# Nanobody mutations against the Pseudonocardia protein YloU

The target was the alkaline shock family protein YloU from Pseudonocardia: MPDVPDRAADVAAAVLAHPDIARLDGGPFGTVASYRPGRRRLLGVRIGAGDEPVELAVVVRLGTPLPQLAEELGAVVRGVLGPVPVEVTFSDVVSAPGPAAARPGGDRPDP

The starting nanobody, numbered sequentially like the target, was: QVQLQESGGGLVQPGGSLRLSCAASGDVLKIFQLGWYRQSPGKQRELVATINKYGDTAHVYSVKGRFTISRENAKNAWYLQMNSLKPEDTGVYYCHALFGLFATSWGQGTQVTVSS

In silico complex, binder last:
């Protein structure tokens, strides 16, 4: 039996598993985040109270039109949480055509 | 670990139907969400539908009313019923299971071809 789920972590896992998602981030003000037991905040997912939308902030790979990707991510979230409204912020779009020059690790949070 | 095996793909005429199956083995009780994705030639893999362990489903708009995801609890099996198939539904269909925070598995895919 799974433990009582960390709902924000389940959403984050589902979103990151989508092939067009490069990473989660905190949005323009760092406010798209969830706090989990044990103190680590989880960027990119905020589950609001009541009927408030679930907020996502993501960096995506170029390829899929953003309106289609927003729909797909909404379905991903609703597949985890049931019928809730979803708002998606696309924080950046990264190219996929070839290897980029190596970038320093560690100056962005991991999910 | 979870292993997934898809089946049920094939060649079908427009307007036809297929039912895809996804059988899971391993740590199957940990699965909290299963999704079907598809990949057409030259495109990235795209979501089709999801179902969670409580039976809640979501479908992308392009397949609503035509495709239905479901689960058979007794068999650790999930299905995608595809009706009113169109040529744009052609692609390789993958099931994808989530069973922990960074613990996911993909199947190997099953080909669906919708052609006159």
């Amino acid at each position: 039996m799974p433990d009582v789920p960390d709902r924000a972590a389940d959403v984050a896992a589902a979103v990151l598993a989508h092939p067009d998602i490069a990473r989660l981030d905190g949005g323009p003000f760092g406010t798209v985040a969830s706090y989990r037991p044990g103190r680590r905040r989880l960027l990119g997912v905020r589950i609001g109270a009541g009927d408030e939308p679930v907020e996502l902030a993501v960096v995506v790979r170029l390829g899929t039109p953003l309106p289609q990707l927003a729909e797909e991510l909404g379905a991903v979230v609703r597949g985890v949480l049931g019928p809730v409204p979803v708002e998606v912020t696309f924080s950046d779009v990264v190219s996929a055509p070839g290897p980029a020059a190596a970038r320093p690790g560690g100056d962005r949070p991991d999910p | 670990q979870v292993q997934l095996q898809e089946s049920g793909g094939g060649l079908v005429q427009p307007g036809g139907s297929l039912r895809l199956s996804c059988a899971a083995s391993g740590d199957v009780l940990k699965i909290f969400q299963l999704g079907w994705y598809r990949q057409s030639p030259g495109k990235q893999r795209e979501l089709v539908a999801t179902i969670n362990k409580y039976g809640d489903t979501a479908h992308v708009y392009s397949v609503k009313g035509r495709f239905t995801i479901s689960r058979e609890n007794a068999k650790n099996a999930w299905y995608l019923q595809m009706n009113s198939l169109k040529p744009e539904d052609t692609g390789v269909y993958y099931c994808h299971a989530l069973f922990g925070l960074f613990a996911t598995s993909w199947g190997q895919g099953t080909q669906v071809t919708v052609s006159s």

All structures and effects described here came from computation, and none was measured in an experiment.

## The three CDR loops

Versus the starting nanobody, which was the first parent, L98E in CDR3 was predicted to bind worse. Neither sequence settled into a reliable position on the target, so no contact could explain the difference. The mutation was dropped.

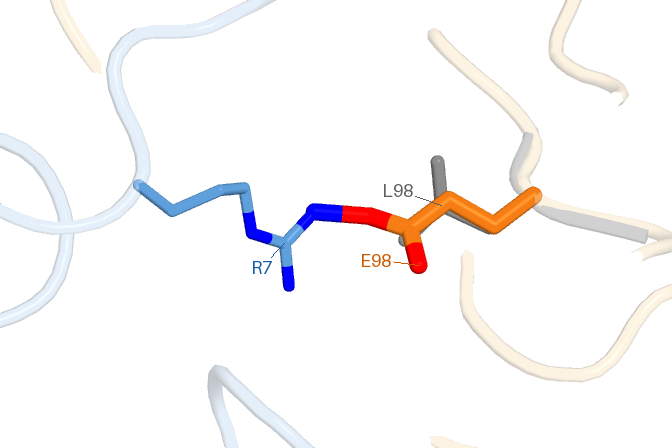
L98E near target R7, with the old binder laid onto the new pose, the old side chain in gray, the new one in orange and the target's residues in blue. Each close-up shows one of several predicted models, with close polar atoms joined by dashes; a bond that most other predictions lack is treated as absent in the text.

The next mutant combined L29I and F32Q in CDR1 with N52D in CDR2, and it was a looser predicted binder than the parent. It exchanged an aromatic ring for an amide and added a negative charge, but its placement was too uncertain to interpret either change.

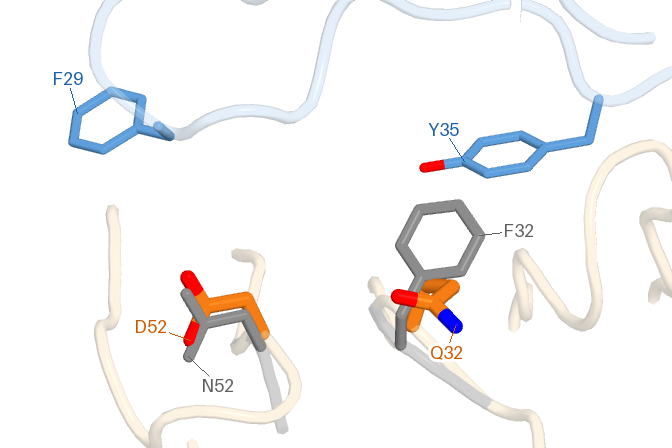
N52D and F32Q with target F29 and Y35, the old binder laid onto the new pose.

L29F and Q33F in CDR1, together with T50H in CDR2, produced looser predicted binding than the parent. All three introduced rings, yet the added bulk gave the nanobody no well-defined docking site.

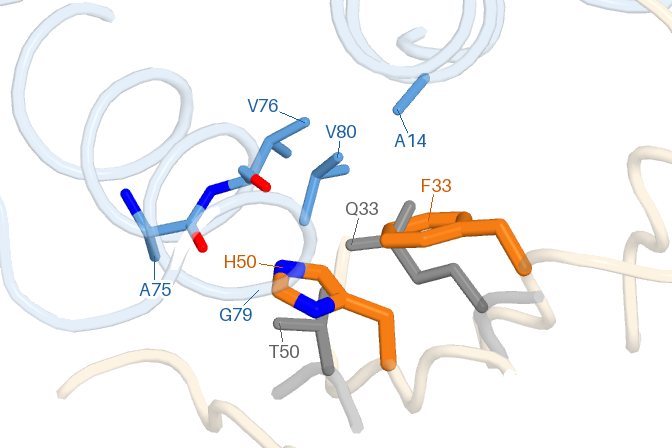
Q33F and T50H with target A14, A75, V76, G79 and V80.

Against the same parent, I51F and K53R in CDR2 with G100L in CDR3 were computed to bind worse. Each enlarged a side chain, and the model of the complex remained too doubtful to say which mattered.

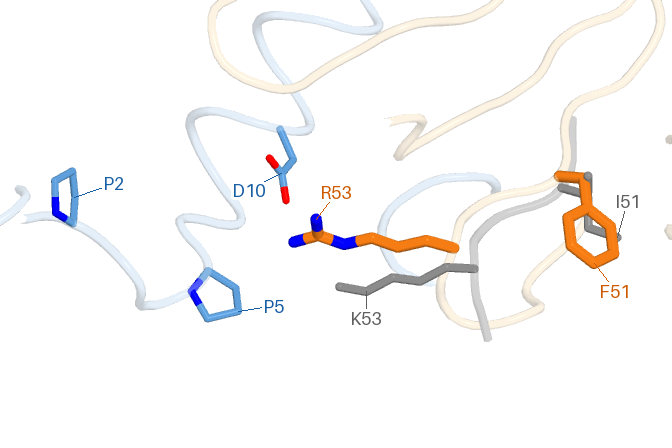
K53R and I51F with target P2, P5 and D10.

One mutation in each loop, L29Y, N52R and L98I, gave a looser predicted binder. Again there were no dependable contacts to compare, and the starting sequence remained the parent.

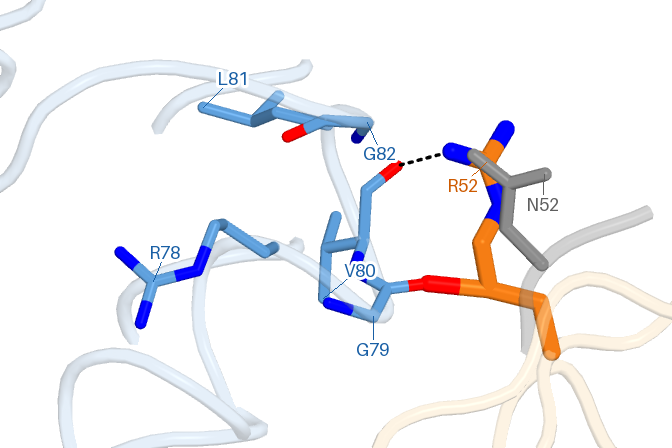
N52R beside target R78, G79, V80, L81 and G82.

Q33L in CDR1, A58D in CDR2 and F99R in CDR3 together produced far tighter predicted binding, and this mutant became the parent. The nanobody now took up a well-defined position. Its L33 lay against target G79, where the lack of a side chain leaves the helix open to a nonpolar neighbor. Its D58 rested on target A75 and formed a salt bridge with target R78, while R99 made no lasting contact. The leucine and aspartate offered the most direct explanations, but their shares of the gain could not be separated from that of R99.

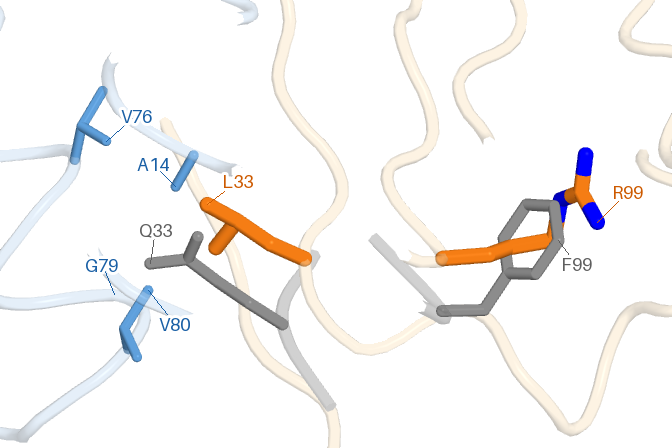
Q33L and F99R with target A14, V76, G79 and V80.

Versus this new parent, L33T in CDR1 with H96V and L98Y in CDR3 was predicted to bind far worse. T33 stayed against target G79 and added a hydrogen bond to its backbone. V96 lost the histidine's faint contact with target A17, and Y98 lay on target A14 and A17, whereas the leucine had covered A13 and A14.

The nanobody shifted, bringing its F32 onto target V80 and its L47 onto target A75 and V76. In exchange, binder N52 lost its hydrogen bond to the target G79 backbone, Y61 left target E71, and L101 left target A13. The new contacts apparently did not make up for those disturbed, and all three mutations were discarded.

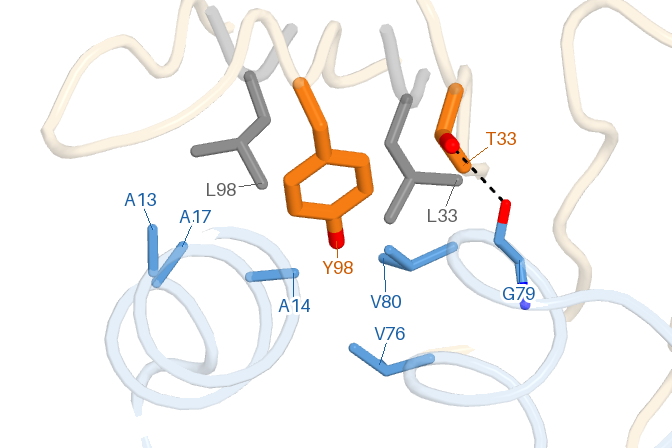
L98Y and L33T with target A13, A14, A17, V76, G79 and V80.

## Position 58 and target R78

The combination of F32A in CDR1, D58K in CDR2 and L101V in CDR3 was a far looser predicted binder than the parent. Binder F32 had rested on target D10, D58 had paired with target R78, and L101 had covered target A13. With two hydrophobic side chains shortened and a charge reversed, the nanobody could no longer be placed reliably.

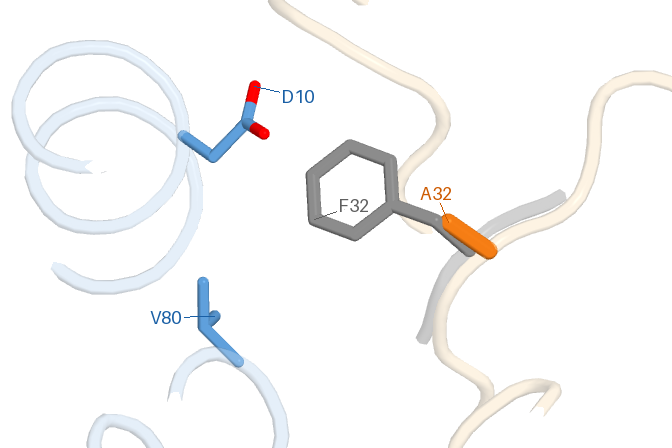
F32A with target D10 and V80, the mutant laid onto the parent's pose.

D58K alone also produced far looser predicted binding and left the docking uncertain. The charge reversal was therefore sufficient for a large loss, which left the effects of F32A and L101V unknown. Lysine could not form the aspartate's salt bridge and would have brought a positive charge toward target R78. This suggested that the parent relied on complementary charge here, and D58 was retained.

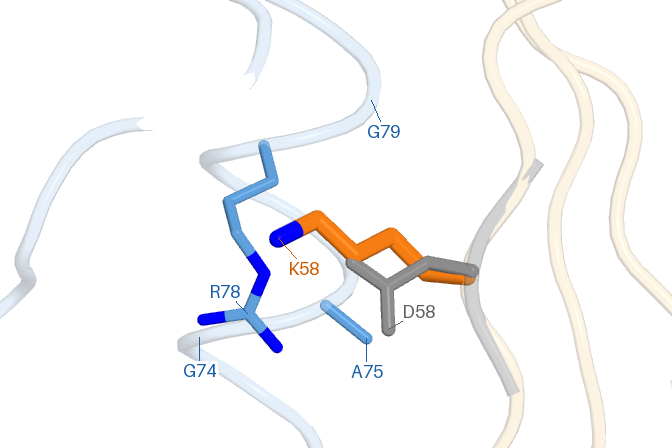
D58K with target G74, A75, R78 and G79, the mutant laid onto the parent's pose.

## CDR3 and the alanines of the target helix

Compared with the parent, L98M was predicted to bind worse. Methionine kept the leucine's contacts with target A13 and A14 and extended to A17, but binder Y61, in the framework, came away from target E71. A longer side chain may have altered how the whole nanobody sat, so that broader local contact brought no net benefit.

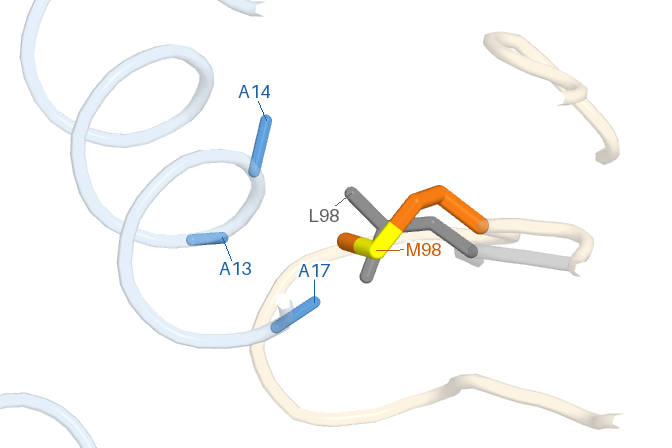
L98M against target A13, A14 and A17.

The single mutant L101T was likewise a looser predicted binder than the parent. Leucine had sat firmly on target A13, whereas threonine only grazed it, and the contact between binder Y61 and target E71 again disappeared. An alanine methyl group offers no partner for a hydroxyl, so the shorter, more polar residue was probably a poorer cover for this spot.

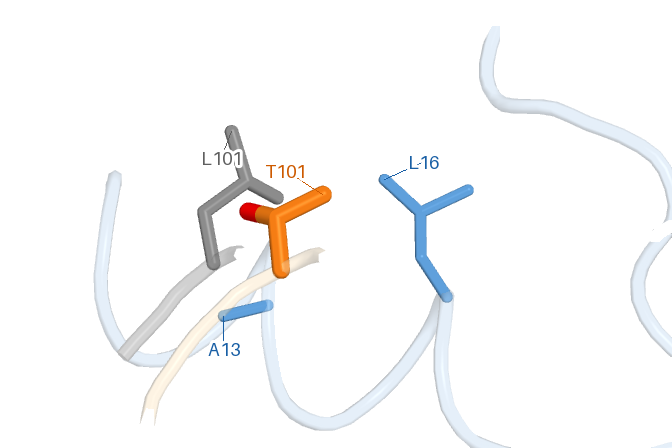
L101T near target A13 and L16.

L98G produced far looser predicted binding than the parent, with no dependable placement on the target. Glycine removed the side chain that had covered target A13 and A14 and would also have made the loop more flexible. Either effect could have contributed to the loss.

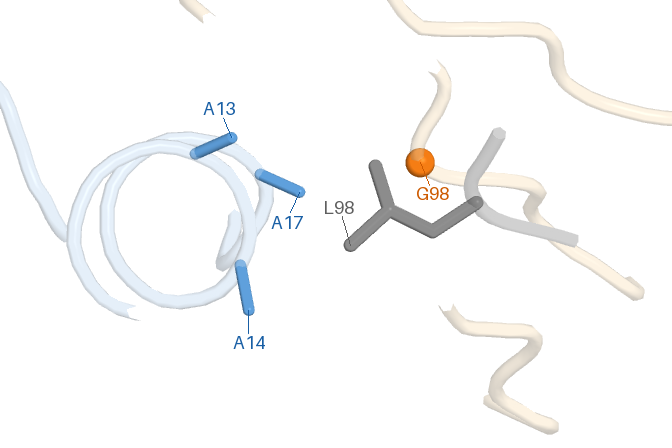
L98G with target A13, A14 and A17.

Versus the parent, G100L was computed to bind far worse. The glycine had only brushed target A13, and the leucine found no steady partner at all. The nanobody moved, and its neighboring L101 lost contact with target A13. Glycine can adopt backbone angles unfavorable to other residues, so its role may have been to shape the loop that presented L101.

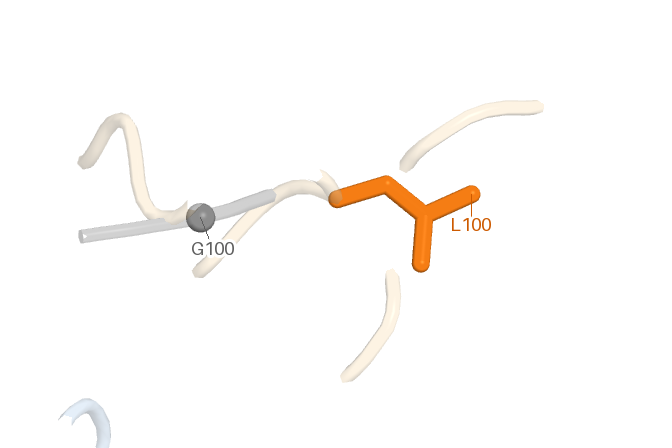
G100L with the old binder laid onto the new pose and no target residue close enough to be drawn.

## The CDR loops along both target helices

A mutant carrying L33W in CDR1 with G100R and L101I in CDR3 was a far looser predicted binder, and its position became unreliable. The parent had used these residues to meet target G79 and A13. Replacing G100 had already been costly on its own, which made it a plausible cause, although the bulky tryptophan or the differently branched isoleucine could also have interfered. The parent stayed unchanged.

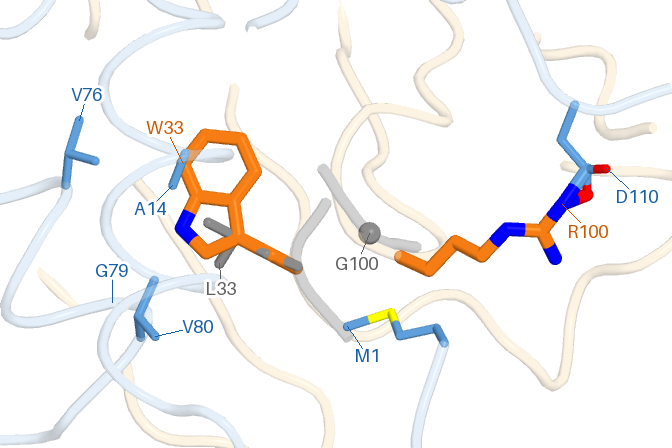
L33W and G100R with target M1, A14, V76, G79, V80 and D110.

N52H and D58N in CDR2, with L101F in CDR3, produced far looser predicted binding than the parent. H52 lay against target V80 but gave up the asparagine's hydrogen bond to the target G79 backbone. N58 touched target A75 and R78 but, being neutral, made no salt bridge. F101 spread from target A13 onto A12 and L16, while the nanobody shifted and its V60 left target E71. The wider hydrophobic contact did not rescue the mutant. The result fitted a need for negative charge at position 58, without isolating it.

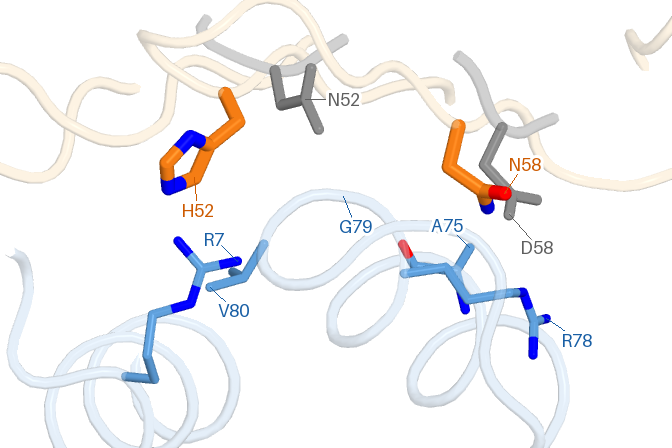
D58N and N52H with target R7, A75, R78, G79 and V80.

Versus the parent, L98V was predicted to bind better, and it was carried forward. Valine only lightly touched target A13, A14 and A17, where leucine had pressed on the first two. The new contacts appeared elsewhere as the nanobody resettled: its T50 formed a hydrogen bond to the target A75 backbone, D58 lay more closely against target R78, and H96 settled onto target A17. A compact side chain may have let the surfaces approach while still supporting the loop. That would fit the losses with both the longer methionine and glycine.

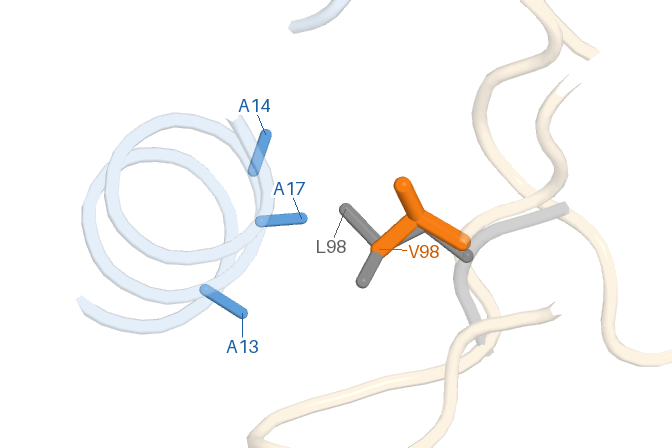
L98V facing target A13, A14 and A17.

F32D and L33Y in CDR1 with F102M in CDR3 gave a far looser predicted binder than the V98 parent. Where phenylalanine had rested on target D10, D32 put a negative charge close to another. Y33 kept the contact with target G79 and reached A14, while M102 lost the phenylalanine's contact with target R108. The nanobody shifted, bringing its N52 against target G79 and L101 against target A9. Charge repulsion was a likely contributor, though it was not tested alone, and none of these mutations was kept.

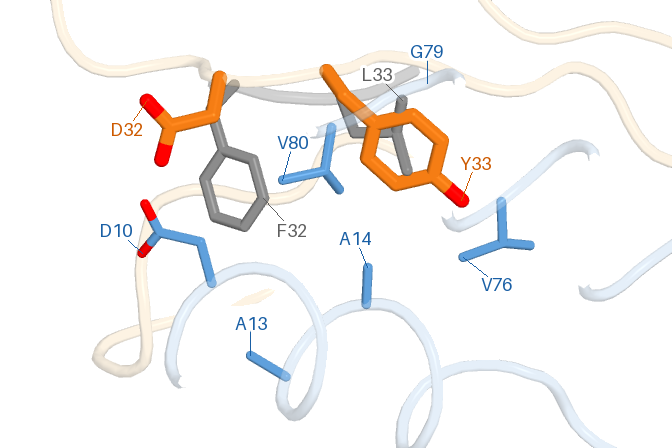
L33Y and F32D with target D10, A13, A14, V76, G79 and V80.

N52G and D56N in CDR2, with T104H in CDR3, produced tighter predicted binding than the parent and were adopted. G52 replaced the asparagine's hydrogen bond to target G79 with one directly between the two backbones. N56 lay against target G79 and G82, where the aspartate had made no lasting contact, and H104 rested on target A17 as the threonine had. Binder L33 also gained target V76 and V80, and T50 closed against target A75. Removing a side chain and a charge may have let CDR2 fit more snugly at the end of the helix, but no single mutation could be credited.

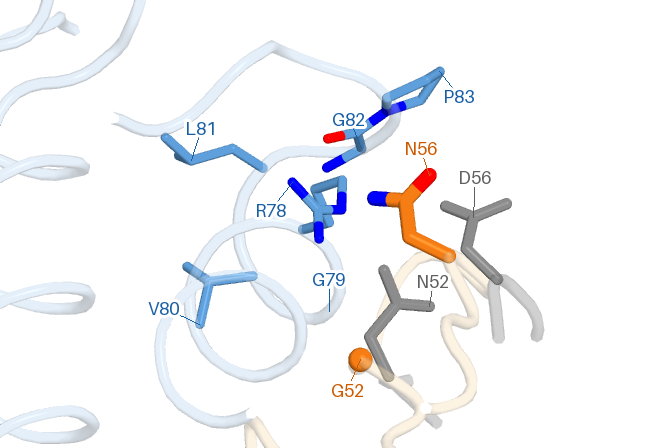
D56N and N52G with target R78, G79, V80, L81, G82 and P83.

## What the target wants from a binder

The best design overall carried Q33L, N52G, D56N, A58D, L98V, F99R and T104H. It was predicted to bind far better than the starting nanobody, with a well-defined modelled interface.

Its sequence was: QVQLQESGGGLVQPGGSLRLSCAASGDVLKIFLLGWYRQSPGKQRELVATIGKYGNTDHVYSVKGRFTISRENAKNAWYLQMNSLKPEDTGVYYCHAVRGLFAHSWGQGTQVTVSS

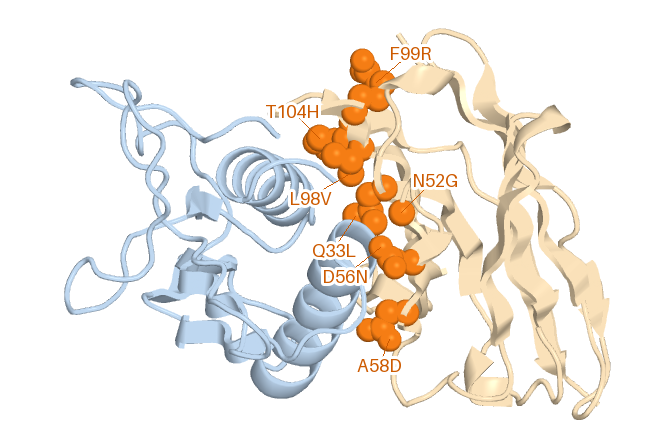
The whole final complex, with the target in pale blue, the binder in pale orange and the side chains that differ from the start as orange spheres.

The predictions favored a close fit against two helices rich in small residues, supported by a charge pair. Along target A75 to V80, they favored a negative side chain at binder position 58 for target R78 and a medium-sized hydrophobic one, leucine, at 33. Binder T50 and G52 supplied hydrogen bonds to the target backbone, and neutral N56 lay against target G79 and G82. The choices at 33, 52 and 56 were supported only in combination.

On the other helix, the predictions favored compact valine at binder position 98, glycine at 100 and leucine at 101 over target A13, with H96 and H104 joining V98 around target A17. The aromatic binder F32 bridged target D10 and V80. The framework contributed as well, though it was never mutated: binder Y37 and W106 met target P19, while E46, L47, V60 and Y61 lay along target Q68, E71 and E72.

The clearest things to avoid were a positive charge at binder position 58, glycine or methionine at 98, leucine at 100 and threonine at 101. With less certainty, the predictions also disfavored an acid facing target D10 and large rings at binder positions 33, 52, 98 and 101. Extra local contact was a poor guide on this target, and the favored side chains were those that appeared to let the rest of the nanobody sit closely.